# Designing an antibody Fv against a DUF3572 protein

The target was a DUF3572 domain-containing protein from unclassified Rhodospirillaceae.

Target sequence: MPFLHLPTKTQRDEAETLALNIASFLFSEDERLATFLGTTGIDGSDLKRTLATTDVQIGILEYLLSREDFLLEFCELNNIDPEYPKTAATILSGERPNW

Starting Fv, with each chain numbered sequentially: VH: EVQLQQSGAELVKPGASVKLSCTASGFSIDFSEMHWVKQRPEQGLEWIGRILAIIDQAKYDPKFQGKATITADTSSNTAYLQLSSLTSEDTAVYYCARFGSRNYWGQGTTLTVSS VL: DIVLTQSQKFMSTSVGDRVSVTCKASQNVRKYLAWYQQKPGQSPKALIYSASKRQSGVPDRFTGSGSGTDFTLTISNVQSEDLAEYFCQQYRQDPLTFGGGTKLEIK

Structure prediction before any mutation:
């Protein structure tokens, strides 16, 4: 059985940074934020504490991946490969990054 | 209500540095991109850069690399613009702003660089 | 850098008229264009984002249209308080850039 390698601290830090940039993108327009909160059920009353947790950050990435329109818009504005949010979600969940 | 309150007018000598402030009320800057914009009558509005405070990530127009430093203090809900090695070309009104569907601008800070 | 050109530096109109302010981008910015109003002695105020979406509290006589490289801010039923300078801004890519402005004068 091959050994599974955990992501590095730097890879996890970059993935967390991406998740928080996505959160900022969602906050920049009221329609995006309302749809996000309504869809995920995330409590908006203490966003700083809520967004600090890895589970919520994974949820943000997976939400963006489920919204092709927002995904493409975010990646266009940030000049990011549309495959990177998927890789970031894998990294935060503790799985081996892309192959 | 939402307000971006900027620091007062500055009169400074060439070669000095200055640090301008922008304090938000009515929202937290933690997850908002805070922008700085320079306005001169003949050059119009020029974007200097932005910061996302929660990750301390600042991005700049290359024209302001080395001139401007943008920082934030989440505990005081304040963004800062530091300008170094001041010249007469830095004489302008400086605005802080939050962009997006909830778009707010500070009242502006006049900087005069004069010997 | 994406250059935004507002070919009319000055426009003169009368209360009740309809006026159009144009903005041309040097590159395709899709819908990532905003419009601002700046009255004399004041900071800019956002009018439009995403080419055509009005900011909250902006009267519906202000409409934005266009996509790609050609954009228009239309002011219908011009009011005396619309005396201002109007700027477009692109946020498609860094650095963010502004148009040179169009000063609207009310006779």

All structures and binding effects described here were predicted, and none was measured.

## 1. Heavy L52S

Heavy Leu52, in CDR-H2, had no contacts that could be assigned, because the starting Fv lacked a reliable pose. The mutant ranked far higher and became the parent, the design on which further swaps were made. Ser52 hydrogen-bonded to target Ser24. A small polar side chain probably suited this spot against the helix better than a branched hydrocarbon.

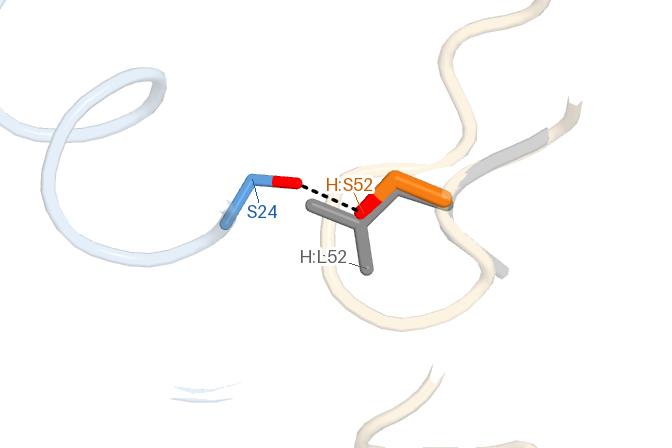
Heavy L52S beside target Ser24, with the old side chain gray, the new one orange and target residues blue. Throughout, dashed lines are the polar contacts of just the one model drawn; the text goes by what most predictions agree on, which may be fewer bonds.

## 2. Heavy D56G

Heavy Asp56, also in CDR-H2, made no consistent contact with the target. The predicted effect of glycine was strongly negative, and the swap was dropped. The mutant had no dependable pose. Contacts did not explain this, though glycine may have loosened the loop.

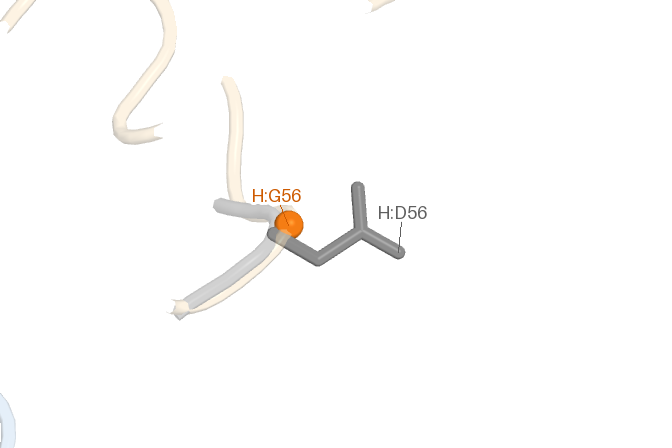
Heavy D56G, with no target residue near enough to be drawn.

## 3. Heavy S101Y + light R92Y

Heavy Ser101, in CDR-H3, hydrogen-bonded to target Glu29 through both backbone and side chain. Light Arg92, in CDR-L3, bonded to target Asn79 and the backbone of target Glu76. With tyrosine at both positions, the mutant ranked far lower and was discarded. No convincing pose remained. Either ring could have disrupted the polar contacts.

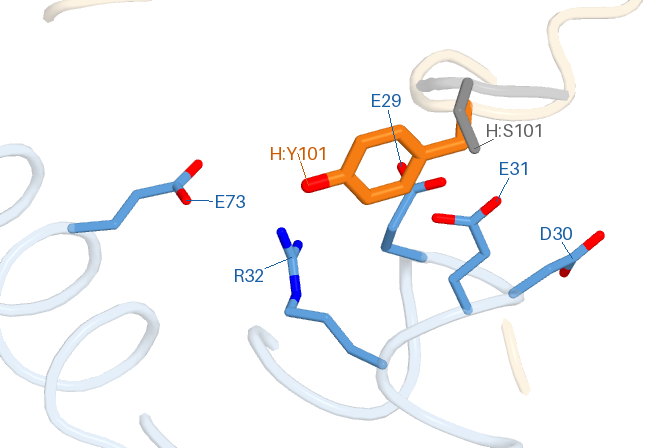
Heavy S101Y overlaid near target Glu29, Asp30, Glu31, Arg32 and Glu73.

## 4. Heavy G100R

Heavy Gly100, in CDR-H3, only grazed target Glu29. The predicted effect of arginine was roughly neutral, so the parent stayed.

Arg100 brushed target Phe25, Glu29 and Leu77, and heavy Thr74 gained a hydrogen bond to target Lys48. Meanwhile, heavy Glu33 lost its packing on target Ser28, and heavy Ala53 and Ser101 lost backbone bonds to target Lys48 and Glu29, respectively. Gains and losses may have cancelled.

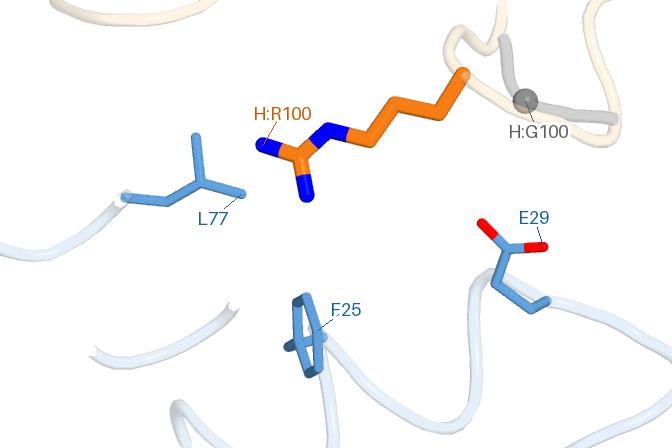
Heavy G100R with target Phe25, Glu29 and Leu77.

## 5. Heavy S52G

Heavy Ser52 offered its hydroxyl to target Ser24. Glycine ranked far lower and was not kept. The mutant had no reliable pose, just as with leucine. Small size alone was therefore insufficient, and the hydroxyl probably mattered, although glycine's flexibility could also have hurt.

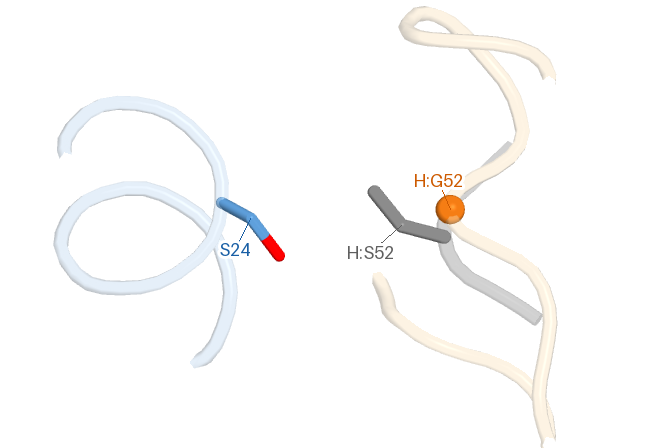
Heavy S52G beside target Ser24.

## 6. Heavy R102N + light R30G

Heavy Arg102, in CDR-H3, packed against target Asp30 and formed a salt bridge with it. Light Arg30, in CDR-L1, did the same with target Glu76. The predicted effect was positive, and both swaps entered the parent.

Asn102 still packed on target Asp30, light Gly30 made no lasting contact, and heavy Phe31 gained a backbone-to-backbone hydrogen bond with target Ser28. Exposed salt bridges often contribute little, and shedding long side chains may have let the Fv settle better. Neither swap could be credited alone.

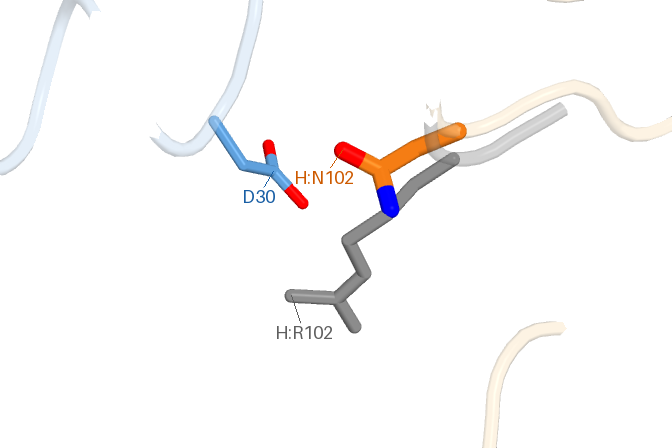
Heavy R102N beside target Asp30.

## 7. Heavy I54F

Heavy Ile54, in CDR-H2, rested against target Phe27 and Lys48. Phenylalanine ranked lower, and isoleucine stayed. The ring kept those contacts and also reached target Ala23 and Leu51. Wider contact did not help, perhaps because the rigid ring fitted between the helices less comfortably.

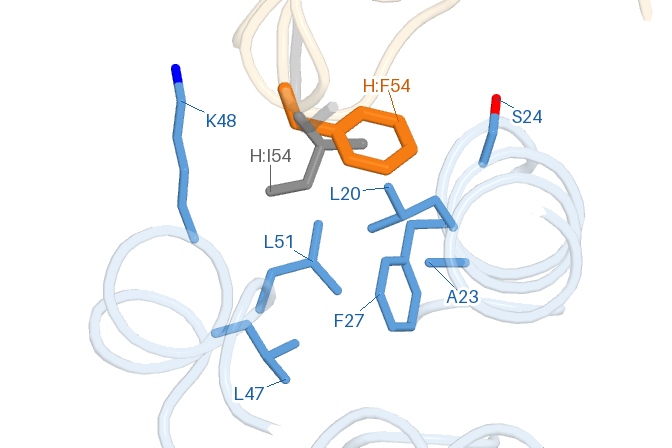
Heavy I54F among target Leu20, Ala23, Ser24, Phe27, Leu47, Lys48 and Leu51.

## 8. Heavy G100R

Heavy Gly100 still only grazed target Glu29, now in a parent containing heavy Asn102 and light Gly30. The arginine mutant ranked higher and became the parent.

Arg100 again lay lightly against target Phe25, Glu29 and Leu77, but this time the earlier losses did not appear, and heavy Asn102 gained a hydrogen bond to target Asp30. The benefit was probably indirect and dependent on context: CDR-H3 may have accommodated an arginine at 100 better once the one at 102 was gone.

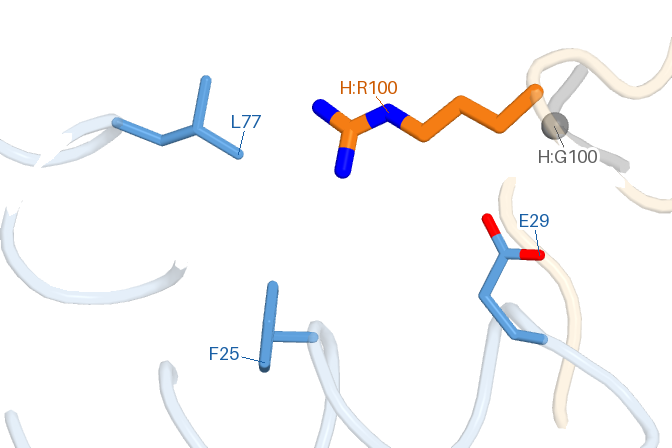
Heavy G100R with target Phe25, Glu29 and Leu77.

## 9. Heavy I54F + heavy S101W

Heavy Ile54 now packed against target Ser24, Lys48 and Leu51, while heavy Ser101 hydrogen-bonded to target Glu29. This mutant ranked far lower and was set aside. It had no trustworthy pose. Since I54F alone had kept a pose in an earlier parent, suspicion fell on bulky Trp101, though that swap was not isolated.

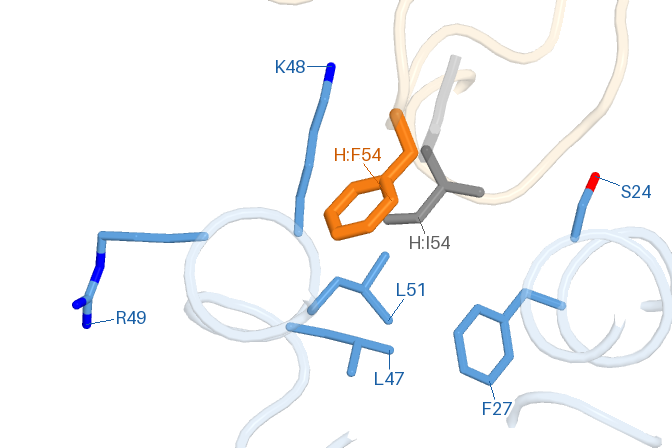
Heavy I54F overlaid near target Ser24, Phe27, Leu47, Lys48, Arg49 and Leu51.

## 10. Heavy I55Q + heavy N102V

Heavy Ile55, in CDR-H2, lay against target Leu20 and Ser24. Heavy Asn102 packed on target Asp30 and hydrogen-bonded to its backbone and side chain. The predicted effect was strongly negative, and neither swap was retained.

Gln55 bonded to target Asn21, and Val102 packed on target Glu29. Heavy Ser52 lost its bond to target Ser24, while heavy Ala53 and Ile54 let go of target Lys48, which heavy Asp30 now touched. A nonpolar contact had turned polar and a polar one nonpolar, and either mismatch could have shifted the Fv.

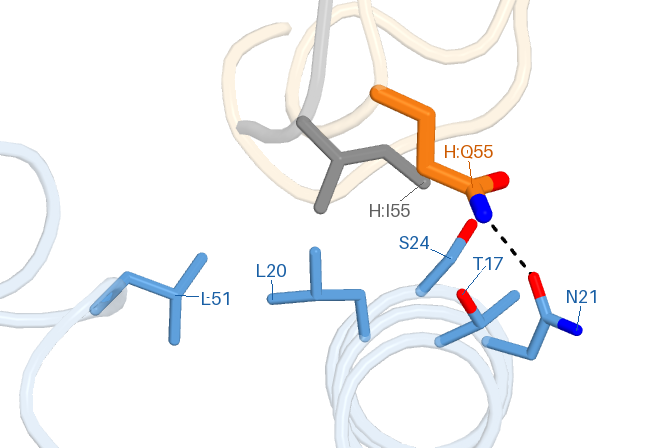
Heavy I55Q among target Thr17, Leu20, Asn21, Ser24 and Leu51.

## 11. Heavy E33Y

Heavy Glu33, in CDR-H1, hydrogen-bonded to target Ser24 and packed on target Ser28. Tyrosine ranked lower, leaving the parent unchanged.

The ring touched both serines without the hydrogen bond. Heavy Ala53 and Ile54 lost target Lys48 as heavy Asp30 and Thr74 picked it up, and heavy Ile55 left target Ser24. The larger side chain had apparently displaced CDR-H2.

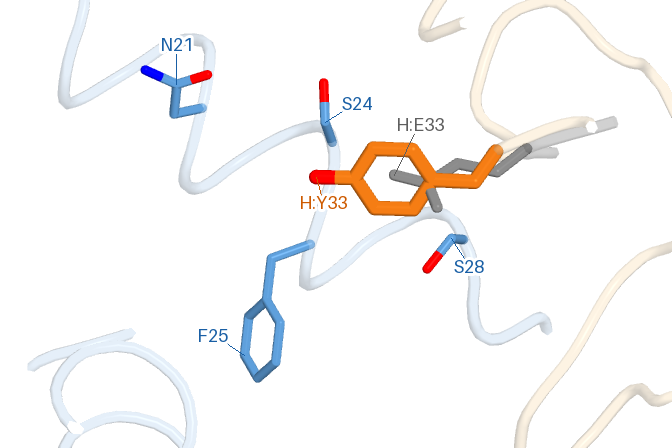
Heavy E33Y with target Asn21, Ser24, Phe25 and Ser28.

## 12. Heavy F31T

Heavy Phe31, in CDR-H1, packed against target Phe27, Leu33 and Leu47, and its backbone bonded to that of target Ser28. The threonine mutant ranked about level with the parent and was not adopted.

Thr31 preserved these contacts except for Leu47, which heavy Ile54 took over. Heavy Asp56 gained a salt bridge to target Lys48, while heavy Ala53 lost its bond there. An aromatic ring seemed dispensable when neighbors could compensate.

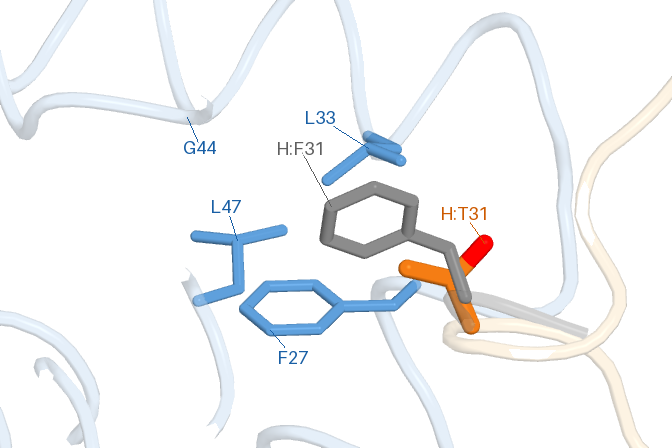
Heavy F31T with target Phe27, Leu33, Gly44 and Leu47.

## 13. Heavy I54V + heavy R100G

Heavy Ile54 packed on target Ser24, Lys48 and Leu51, and heavy Arg100 skimmed target Phe25, Glu29 and Leu77. The predicted effect was negative, so the parent stood.

Val54 touched target Phe27 and Lys48, and Gly100 only grazed target Glu29. Undoing the favorable G100R swap could have accounted for the decline, which left the cost of valine uncertain.

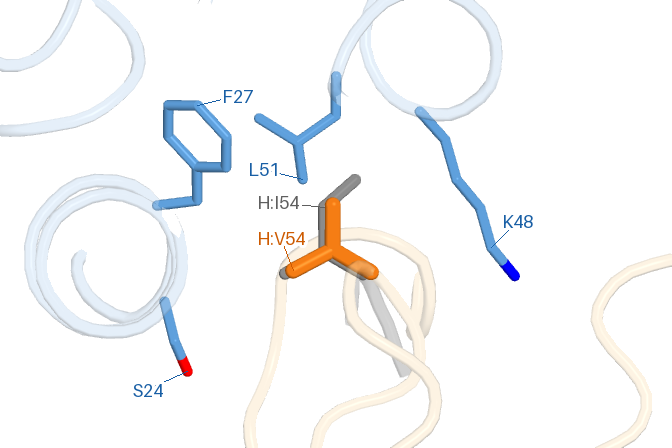
Heavy I54V with target Ser24, Phe27, Lys48 and Leu51.

## 14. Heavy F31Q

Heavy Phe31 covered target Phe27, Leu33 and Leu47 and made its backbone bond to target Ser28. Glutamine ranked lower and was dropped. It kept only the contact with Leu33. Compact threonine, with its methyl group, had preserved most of the arrangement, whereas a flexible amide probably suited this hydrophobic patch poorly.

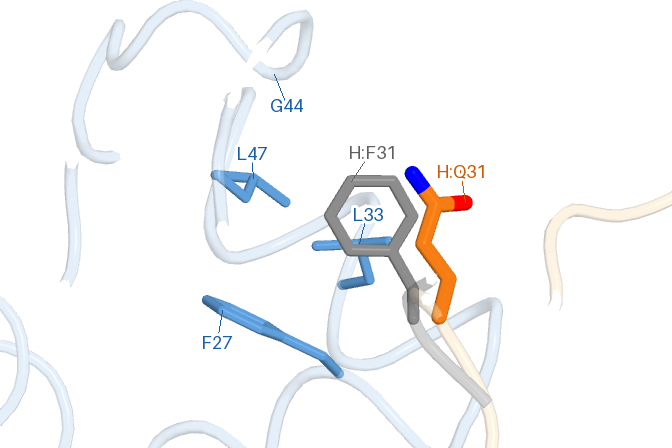
Heavy F31Q with target Phe27, Leu33, Gly44 and Leu47.

## 15. Heavy I55V + heavy R100G

Heavy Ile55 packed on target Leu20 and Ser24, while heavy Arg100 lightly touched target Phe25, Glu29 and Leu77. The pair had a negative predicted effect and was not carried forward.

Val55 met target Leu20 and Asn21, and Gly100 barely reached target Glu29. Heavy Phe31 left target Leu33, and contact with target Lys48 passed from heavy Ala53 and Ile54 to heavy Asp30 and Phe31. The shorter side chain may have let the loops slide, but losing Arg100 again confounded the comparison.

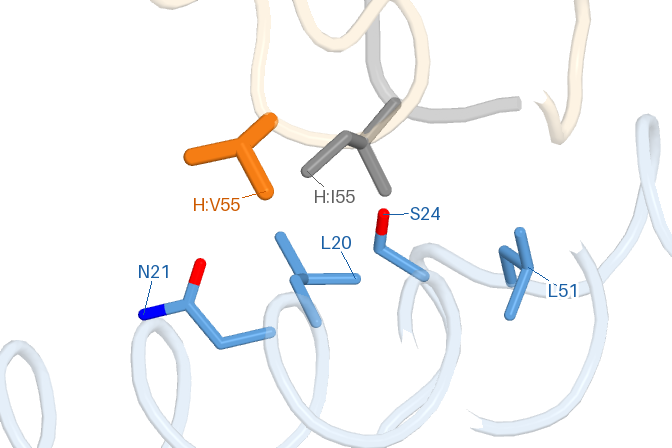
Heavy I55V with target Leu20, Asn21, Ser24 and Leu51.

## 16. Heavy D30R + light R92F

Heavy Asp30, in CDR-H1, made marginal contact with target Lys48. Light Arg92 hydrogen-bonded to target Asn79 and the backbone of target Glu76. The mutant ranked far lower and was abandoned. No reliable pose emerged. Arginine near the target's lysine could have been repelled, and phenylalanine had no side-chain donors to replace those of light Arg92.

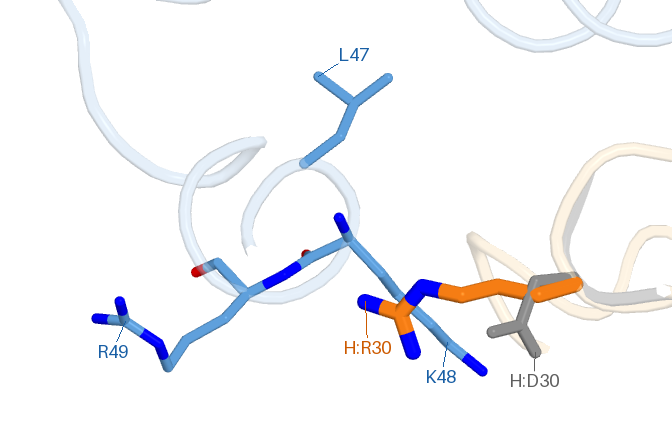
Heavy D30R overlaid near target Leu47, Lys48 and Arg49.

## 17. Heavy S32R + light R92S

Heavy Ser32, in CDR-H1, just touched target Ser28, and light Arg92 bonded to target Glu76 and Asn79. The predicted effect was negative, and the parent was retained.

Heavy Arg32 formed a salt bridge with target Asp30, bonded to the backbone of target Phe27 and packed on target Ser28. Heavy Asp30 and Arg100 gained packing on target Lys48 and Glu29, respectively. However, light Ser92 only grazed target Leu77, heavy Ala53 and Ile54 lost target Lys48, and heavy Ile55 lost target Ser24. These losses apparently outweighed the gains, though neither swap was isolated.

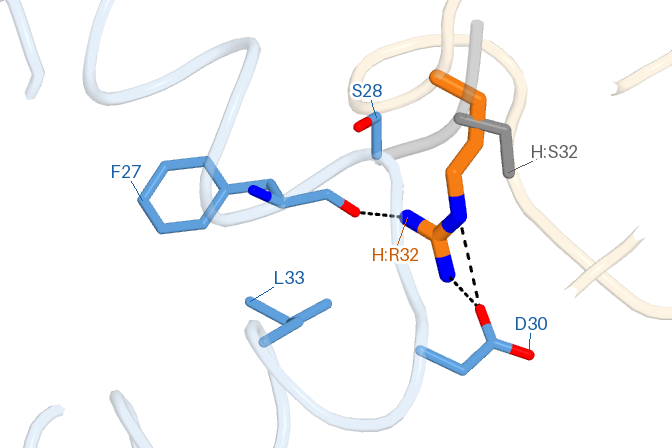
Heavy S32R with target Phe27, Ser28, Asp30 and Leu33.

## The best design and what the target favored

Mutant 8 was the best design overall, carrying heavy L52S + G100R + R102N and light R30G. It ranked far higher than the start, and its interface was predicted with moderate confidence.

Final sequence: VH: EVQLQQSGAELVKPGASVKLSCTASGFSIDFSEMHWVKQRPEQGLEWIGRISAIIDQAKYDPKFQGKATITADTSSNTAYLQLSSLTSEDTAVYYCARFRSNNYWGQGTTLTVSS VL: DIVLTQSQKFMSTSVGDRVSVTCKASQNVGKYLAWYQQKPGQSPKALIYSASKRQSGVPDRFTGSGSGTDFTLTISNVQSEDLAEYFCQQYRQDPLTFGGGTKLEIK

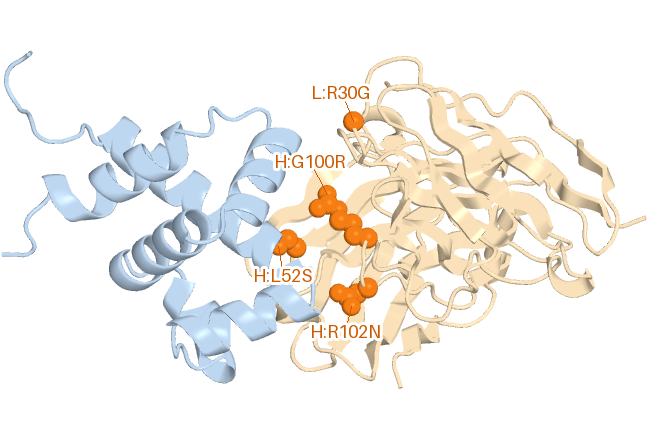
The final complex, with the target pale blue, the binder pale orange and side chains differing from the start shown as orange spheres.

On the target's helices, the predictions favored small or polar partners for Ser24: serine at heavy 52 and glutamate at heavy 33. The nonpolar surface around Leu20, Phe27, Leu33, Leu47 and Leu51 was best served by isoleucines at heavy 54 and 55 and phenylalanine, or about equally threonine, at heavy 31. The backbone of heavy Ala53 held target Lys48.

Around target Glu29 and Asp30, the predictions favored hydrogen-bond donors, namely heavy Ser101 and Asn102, alongside the untested salt bridge from heavy Arg98 to Asp30. Arginine at heavy 100 helped only after heavy R102N + light R30G. Light Tyr32, also untested, packed on target Glu73, Glu76 and Leu77, while light Arg92 bonded to target Glu76 and Asn79. Every mutant that replaced Arg92 ranked lower, though always with another swap present.

The predictions argued against leucine or glycine at heavy 52, glycine at heavy 56, glutamine at heavy 31, and the aromatic swaps at heavy 33 and 54. Rings at heavy 101 and light 92 were also suspect, on evidence from paired swaps only. Extra contacts or salt bridges did not ensure a higher rank, especially when CDR-H2 lost its hold on the target's helices.